Engineer: How does this 65-residue minibinder sit on its target, the Skermanella ribosome hibernation-promoting factor (HPF/YfiA family)?

Target: MKTPLKITFKNLDPSPALKARIGEKAAKLERFCEHIVACRVVVERPHGNRQQGNLYQVTVGMTVPGGELVADGVHEDAHAALRAAFDAAVRRLEDHVRRQRLDVKRHEPASHQTT

Starting binder: DEEEEDEKEWMKMFARMMIKYRYPDMSQKELIKRMKNIFRDDDRVDEYEPLLIEIYKKVKKELSQ

Predicted starting complex, target first:
Amino acid sequence: MKTPLKITFKNLDPSPALKARIGEKAAKLERFCEHIVACRVVVERPHGNRQQGNLYQVTVGMTVPGGELVADGVHEDAHAALRAAFDAAVRRLEDHVRRQRLDVKRHEPASHQTT
Amino acid sequence: DEEEEDEKEWMKMFARMMIKYRYPDMSQKELIKRMKNIFRDDDRVDEYEPLLIEIYKKVKKELSQ
């Protein structure tokens, strides 16, 4: 049994609309890449020393063989931050898939040349 | 800016990754089947097929360059 998705809201009230949208996007990622064994999403309003207290940061983490892929997005609108974070996550996944293809499939240039 | 436009962008990105990096010999029929499964929760998934055919042909043409 695998952990499908963990959603955390920091420094803001949980949003059913954001949860539903996160669930939809994460499910598509998992269905696309069966190697993703866990996905975590953090939606937060950073606090501390910032001047704009109405920014949202969304972080998407995907656990895959060999490590974790992490991406984020920041925006004044929570849905836009979510979109940006997940778009960046897909780009991280593309880089991961491309590297695996290049590393694994072609590495025996002279195995049949013995005569 | 619509959620529908967001889904179309993701369809393009996923299809490109499948054909270019995961399954370079994948048929058009197989791409459509896999993509409909990924997006199966969308109410309009049956309307995606013309777009997926267009994406398949475009990616295959790019790979032949």

Analyst: Every structure and outcome here is computed rather than measured. The binder's first helix lays Trp10, Phe14 and Met17 across a helical target surface that includes Leu29, Phe32 and Val90. Its second helix adds Ile38 and Phe39, while acidic binder residues pair with target Arg21, Lys25, Lys28 and Arg31. Each mutant is compared with the reference, the best design so far.

Engineer: Does Phe14Leu make the association less stable?

Analyst: Yes, it is predicted to. Leucine still touches target Phe32 and Val90 but loses Lys28 and Leu29, suggesting that it fills less of the space than the ring.

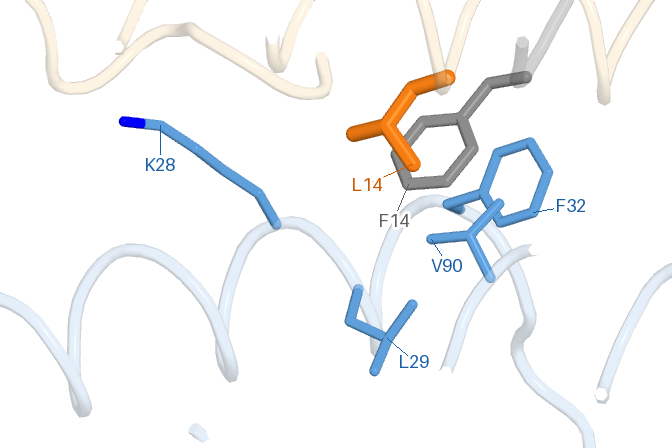
Phe14Leu is shown with the old side chain gray, the new one orange, and target Lys28, Leu29, Phe32 and Val90 blue. Here and below, any dashes link polar atoms that lie close in one sampled model; a bond that most other predictions lack is treated as absent in the text.

Engineer: Does Phe39Asp make this a better binder?

Analyst: No, a far worse one in the predictions. Phenylalanine rests against target Lys28, whereas the mutant has no reliable placement. An opposite charge apparently cannot replace packing along lysine's hydrocarbon stem.

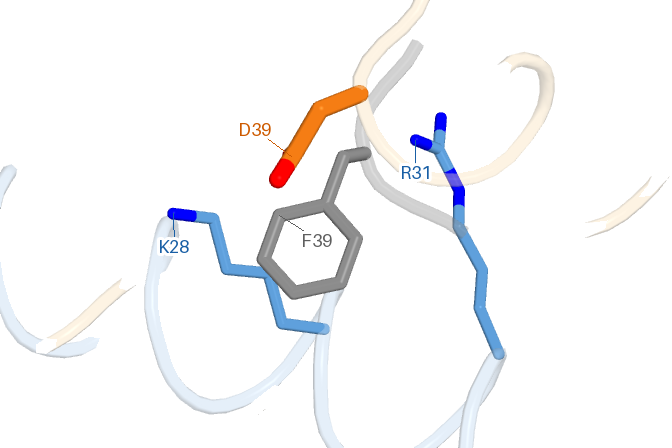
Phe39Asp is shown with target Lys28 and Arg31.

Engineer: Your verdict on Asp42Ser: tighter, looser or the same?

Analyst: About the same, as modelled. This loop residue loses its salt bridge to target Lys28, which seems dispensable in this design.

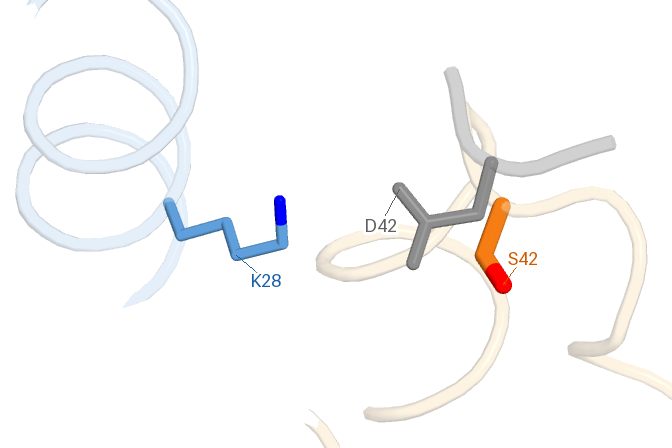
Asp42Ser is shown with target Lys28.

Engineer: After Phe14Tyr, is binding more or less avid?

Analyst: Far less avid, by prediction, with no dependable pose. The original ring lies against target Leu29, Phe32 and Val90, where an added hydroxyl may lack room or a hydrogen-bond partner.

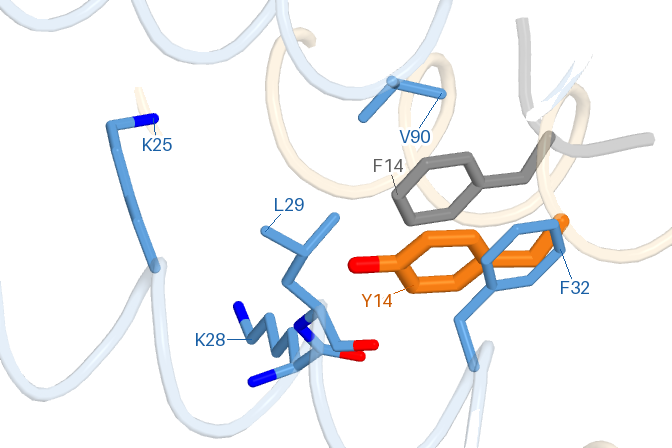
Phe14Tyr appears among target Lys25, Lys28, Leu29, Phe32 and Val90.

Engineer: Do Tyr21Lys, Arg22Asn and Arg40Ala together destabilize the complex?

Analyst: Yes, predicted stability drops sharply. Lysine gains a salt bridge to target Asp95 but loses tyrosine's packing against Val97 and Arg98. Asparagine drops the hydrogen bond to target Phe32's backbone, and alanine only grazes target Arg31. No single mutation can be blamed.

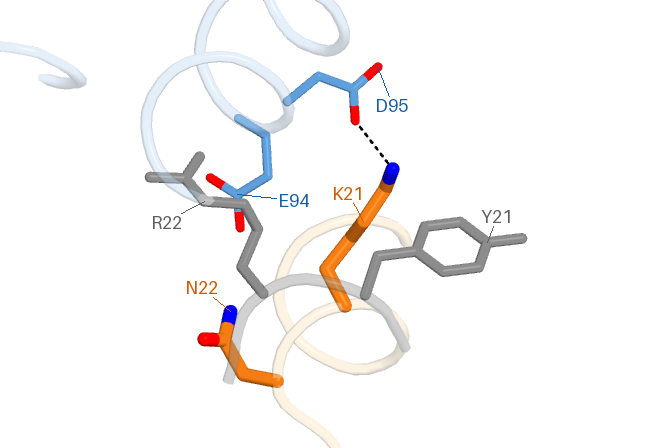
Tyr21Lys and Arg22Asn appear with target Glu94 and Asp95, the old binder overlaid on the new pose.

Engineer: Do Arg22Tyr, Ile38Gly and Arg40Lys improve the binder?

Analyst: No, it is predicted to be much worse. Tyrosine trades the hydrogen bond to target Phe32 for one to His35, and lysine scarcely reaches target Arg31. Glycine gives up isoleucine's packing against target Lys28, Arg31 and Phe32, and may also loosen the helix.

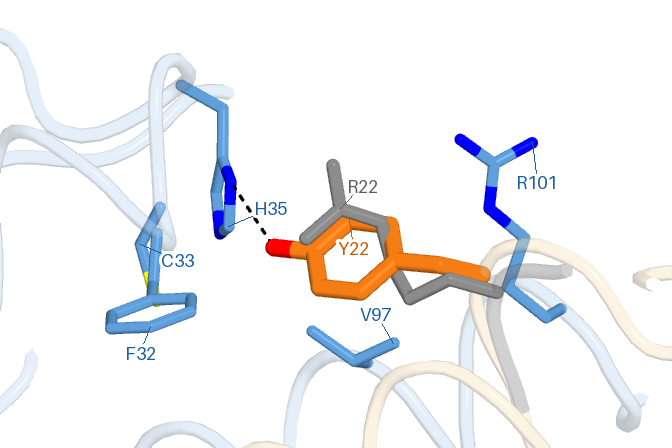
Arg22Tyr is shown with target Phe32, His35 and Val97.

Engineer: Tighter, looser or the same with Glu3Gln, Ile38Tyr and Asp42Leu?

Analyst: Much looser, as computed, with no trustworthy placement. Tyrosine may be too bulky for isoleucine's site, and leucine cannot form a salt bridge with target Lys28, but the effects cannot be separated.

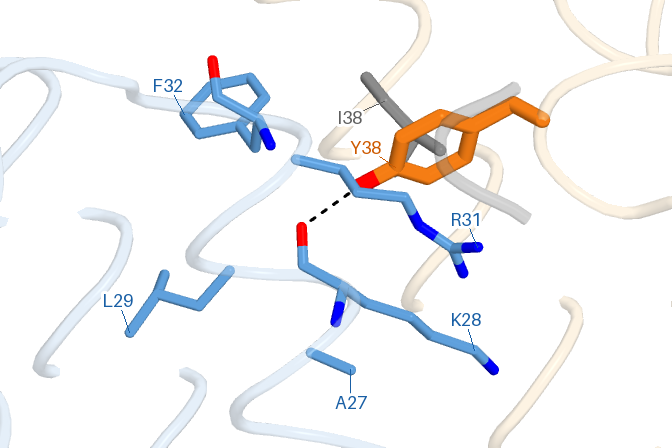
Ile38Tyr appears with target Lys28, Arg31 and Phe32.

Engineer: Does Glu7Met make binding more or less avid?

Analyst: Apparently neither; predicted binding is about unchanged. Salt bridges to target Arg21 and Lys28 disappear, but binder Glu3 picks up the former, perhaps compensating.

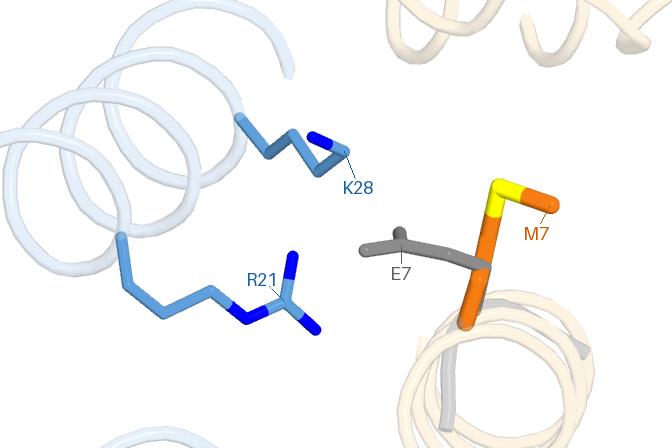
Glu7Met is shown with target Arg21 and Lys28.

Engineer: Does Met17Ile make the association less stable?

Analyst: No, it is predicted to become more stable, and this mutant becomes the reference. Isoleucine keeps target Phe32 and Glu94 and adds Val97, although binder Phe14 loses target Lys28. The branched side chain probably fits this largely nonpolar patch better.

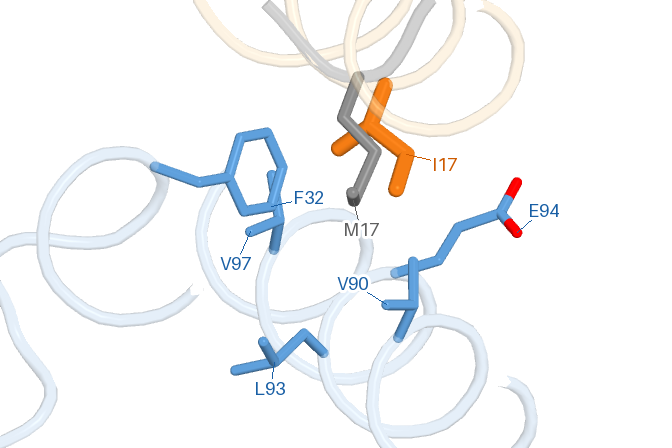
Met17Ile appears among target Phe32, Val90, Leu93, Glu94 and Val97.

Engineer: Do Phe14Met, Arg22Ile and Ile38Leu make a better binder?

Analyst: No, a worse one, as modelled. Methionine loses target Leu29 and Val90, and leucine stops packing against target Arg31, though the backbone hydrogen bond stays. Binder Ile22 gains packing against target Phe32, seemingly too little to compensate.

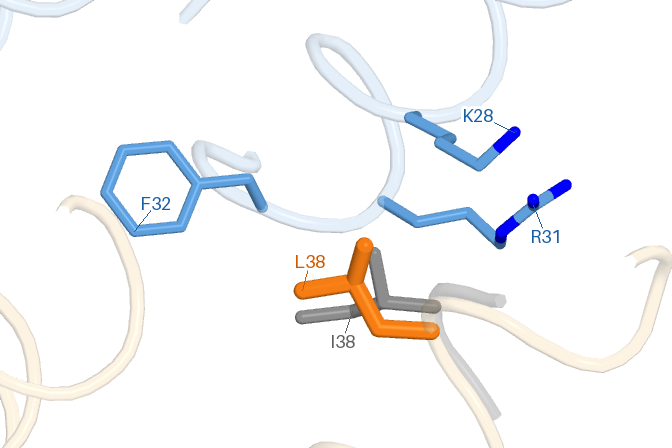
Ile38Leu is shown with target Lys28, Arg31 and Phe32.

Engineer: What is the verdict on Glu3Asp, Phe14Leu and Phe39Tyr?

Analyst: Looser, by prediction. Binder positions 3 and 39 keep similar contacts, but leucine again loses target Leu29, and binder Trp10 loses its hydrogen bond to target Asp87. A poorer central fit may contribute.

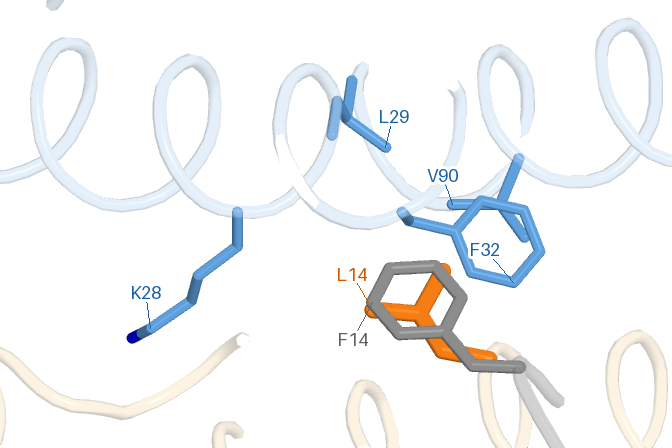
Phe14Leu appears with target Lys28, Leu29, Phe32 and Val90.

Engineer: After Glu7Asp, does the binder hold on more or less avidly?

Analyst: Neither, the predictions suggest. The shorter acid keeps the salt bridge to target Lys28 and loses Arg21, another sign that this position is tolerant.

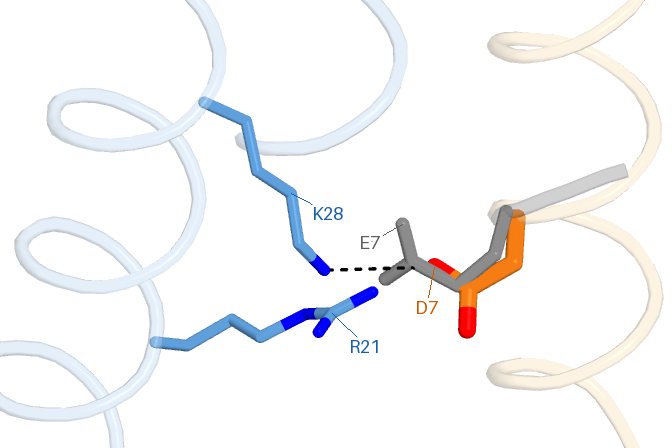
Glu7Asp is shown with target Arg21 and Lys28.

Engineer: Does Ile17Glu destabilize the association?

Analyst: Yes, greatly, as computed. Contacts shift from target Phe32, Glu94 and Val97 to Val90 and Arg91. A carboxylate probably suits neither the nonpolar patch nor the acid beside it.

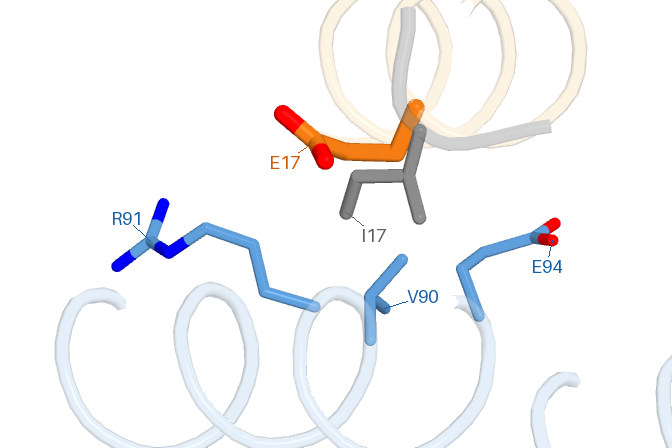
Ile17Glu appears with target Val90, Arg91 and Glu94, the old binder overlaid on the new pose.

Engineer: Is the binder better with Arg40Leu?

Analyst: No, it is predicted to be worse. Leucine still touches target Arg31 and removes a like-charge pairing, while target Lys28 switches from binder Asp42 to Asp41. These contacts don't explain the decline.

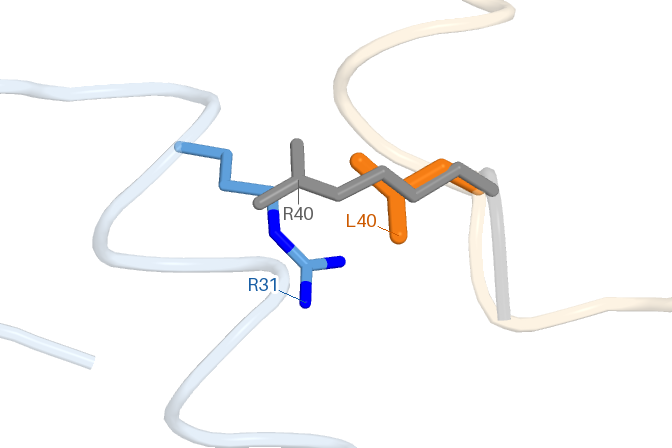
Arg40Leu is shown with target Arg31.

Engineer: Trp10Met, Phe14Leu and Leu51Phe: tighter, looser or the same?

Analyst: About the same in the predictions, so the reference stays. Methionine loses target Leu29, Val90 and the Asp87 hydrogen bond, and leucine also loses target Leu29. Binder position 51 has no lasting target contact either way. What offsets the losses is unclear.

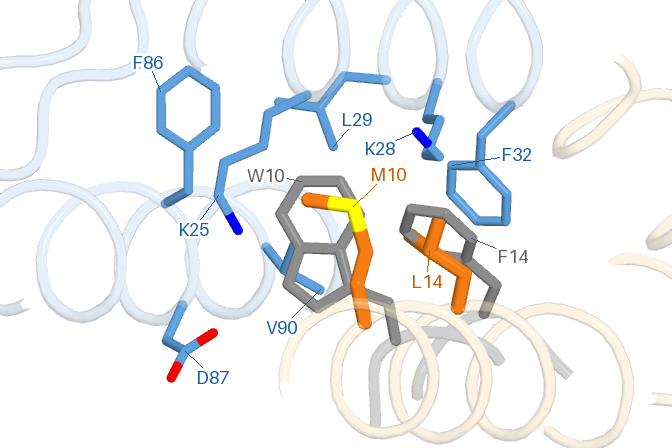
Trp10Met and Phe14Leu appear with target Leu29, Phe32, Phe86, Asp87 and Val90.

Engineer: With Glu4Ile, Glu9Arg and Lys58Glu, is binding more or less avid?

Analyst: More avid, as modelled, and all three join the reference. Unlike the glutamate it replaces, binder Arg9 packs against target Asp87 and forms a salt bridge with it, despite target Arg83 nearby. Binder positions 4 and 58 make no persistent target contact. The bridge is a plausible cause, but no mutant isolates it.

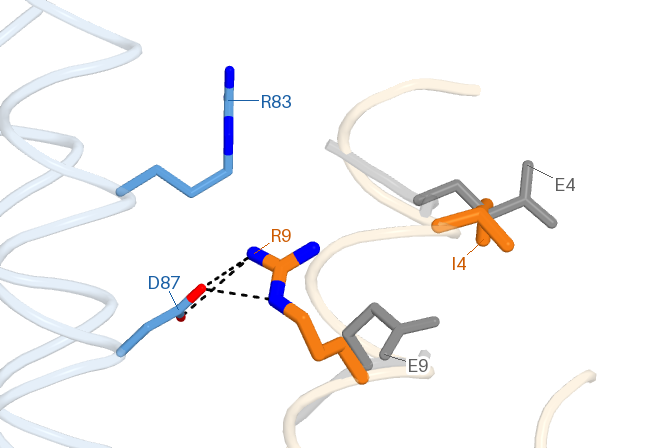
Glu9Arg and Glu4Ile are shown with target Arg83 and Asp87.

Engineer: On this reference, does Asp42Ser make the association less stable?

Analyst: Yes, predicted stability falls. The bridge to target Lys28 goes again, but now binder Arg9 also stops packing against target Asp87, and binder Glu3 pairs with target Arg21 while nearing the like-charged Glu24. The mutation's cost seems to depend on the surrounding sequence.

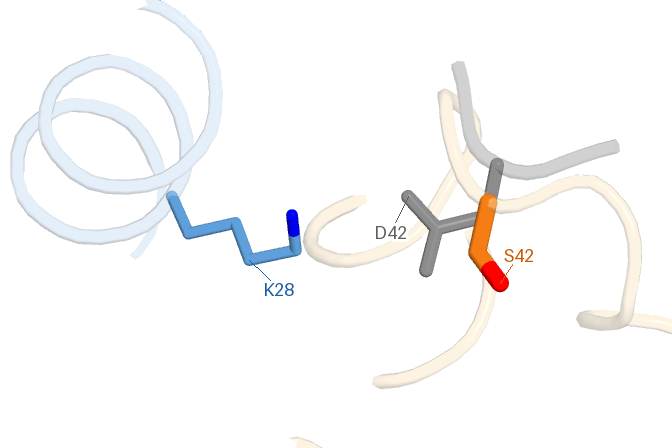
Asp42Ser appears with target Lys28.

Engineer: Which design is best overall?

Analyst: The one carrying Glu4Ile, Glu9Arg, Met17Ile and Lys58Glu. It is predicted to bind better than the start, with a confidently modelled interface.

Final binder: DEEIEDEKRWMKMFARIMIKYRYPDMSQKELIKRMKNIFRDDDRVDEYEPLLIEIYKEVKKELSQ

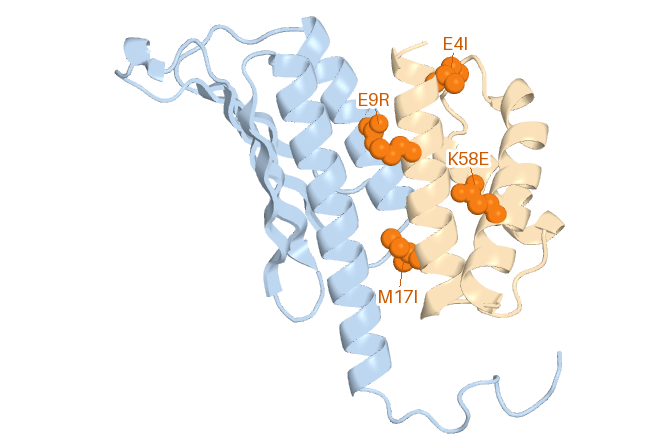
The final complex shows the target pale blue, the binder pale orange, and side chains that differ from the start as orange spheres.

Engineer: What does this target want from a binder?

Analyst: The predictions favor a nonpolar center over target Leu29, Phe32, Val90 and Val97. On the binder, that means phenylalanine at 14 and isoleucine at 17, alongside Trp10, although one combination tolerates replacing both aromatics. Binder Ile38 and Phe39 cover target Lys28, and binder Tyr21 and Arg22 reach target Val97, though positions 21, 22 and 38 change only in groups.

Around the rim, the predictions favor keeping binder Arg40 and Asp42, and possibly Arg9 opposite target Asp87, while binder position 7 is forgiving. They argue most clearly against an acid at binder position 17 or 39, or tyrosine's hydroxyl at 14.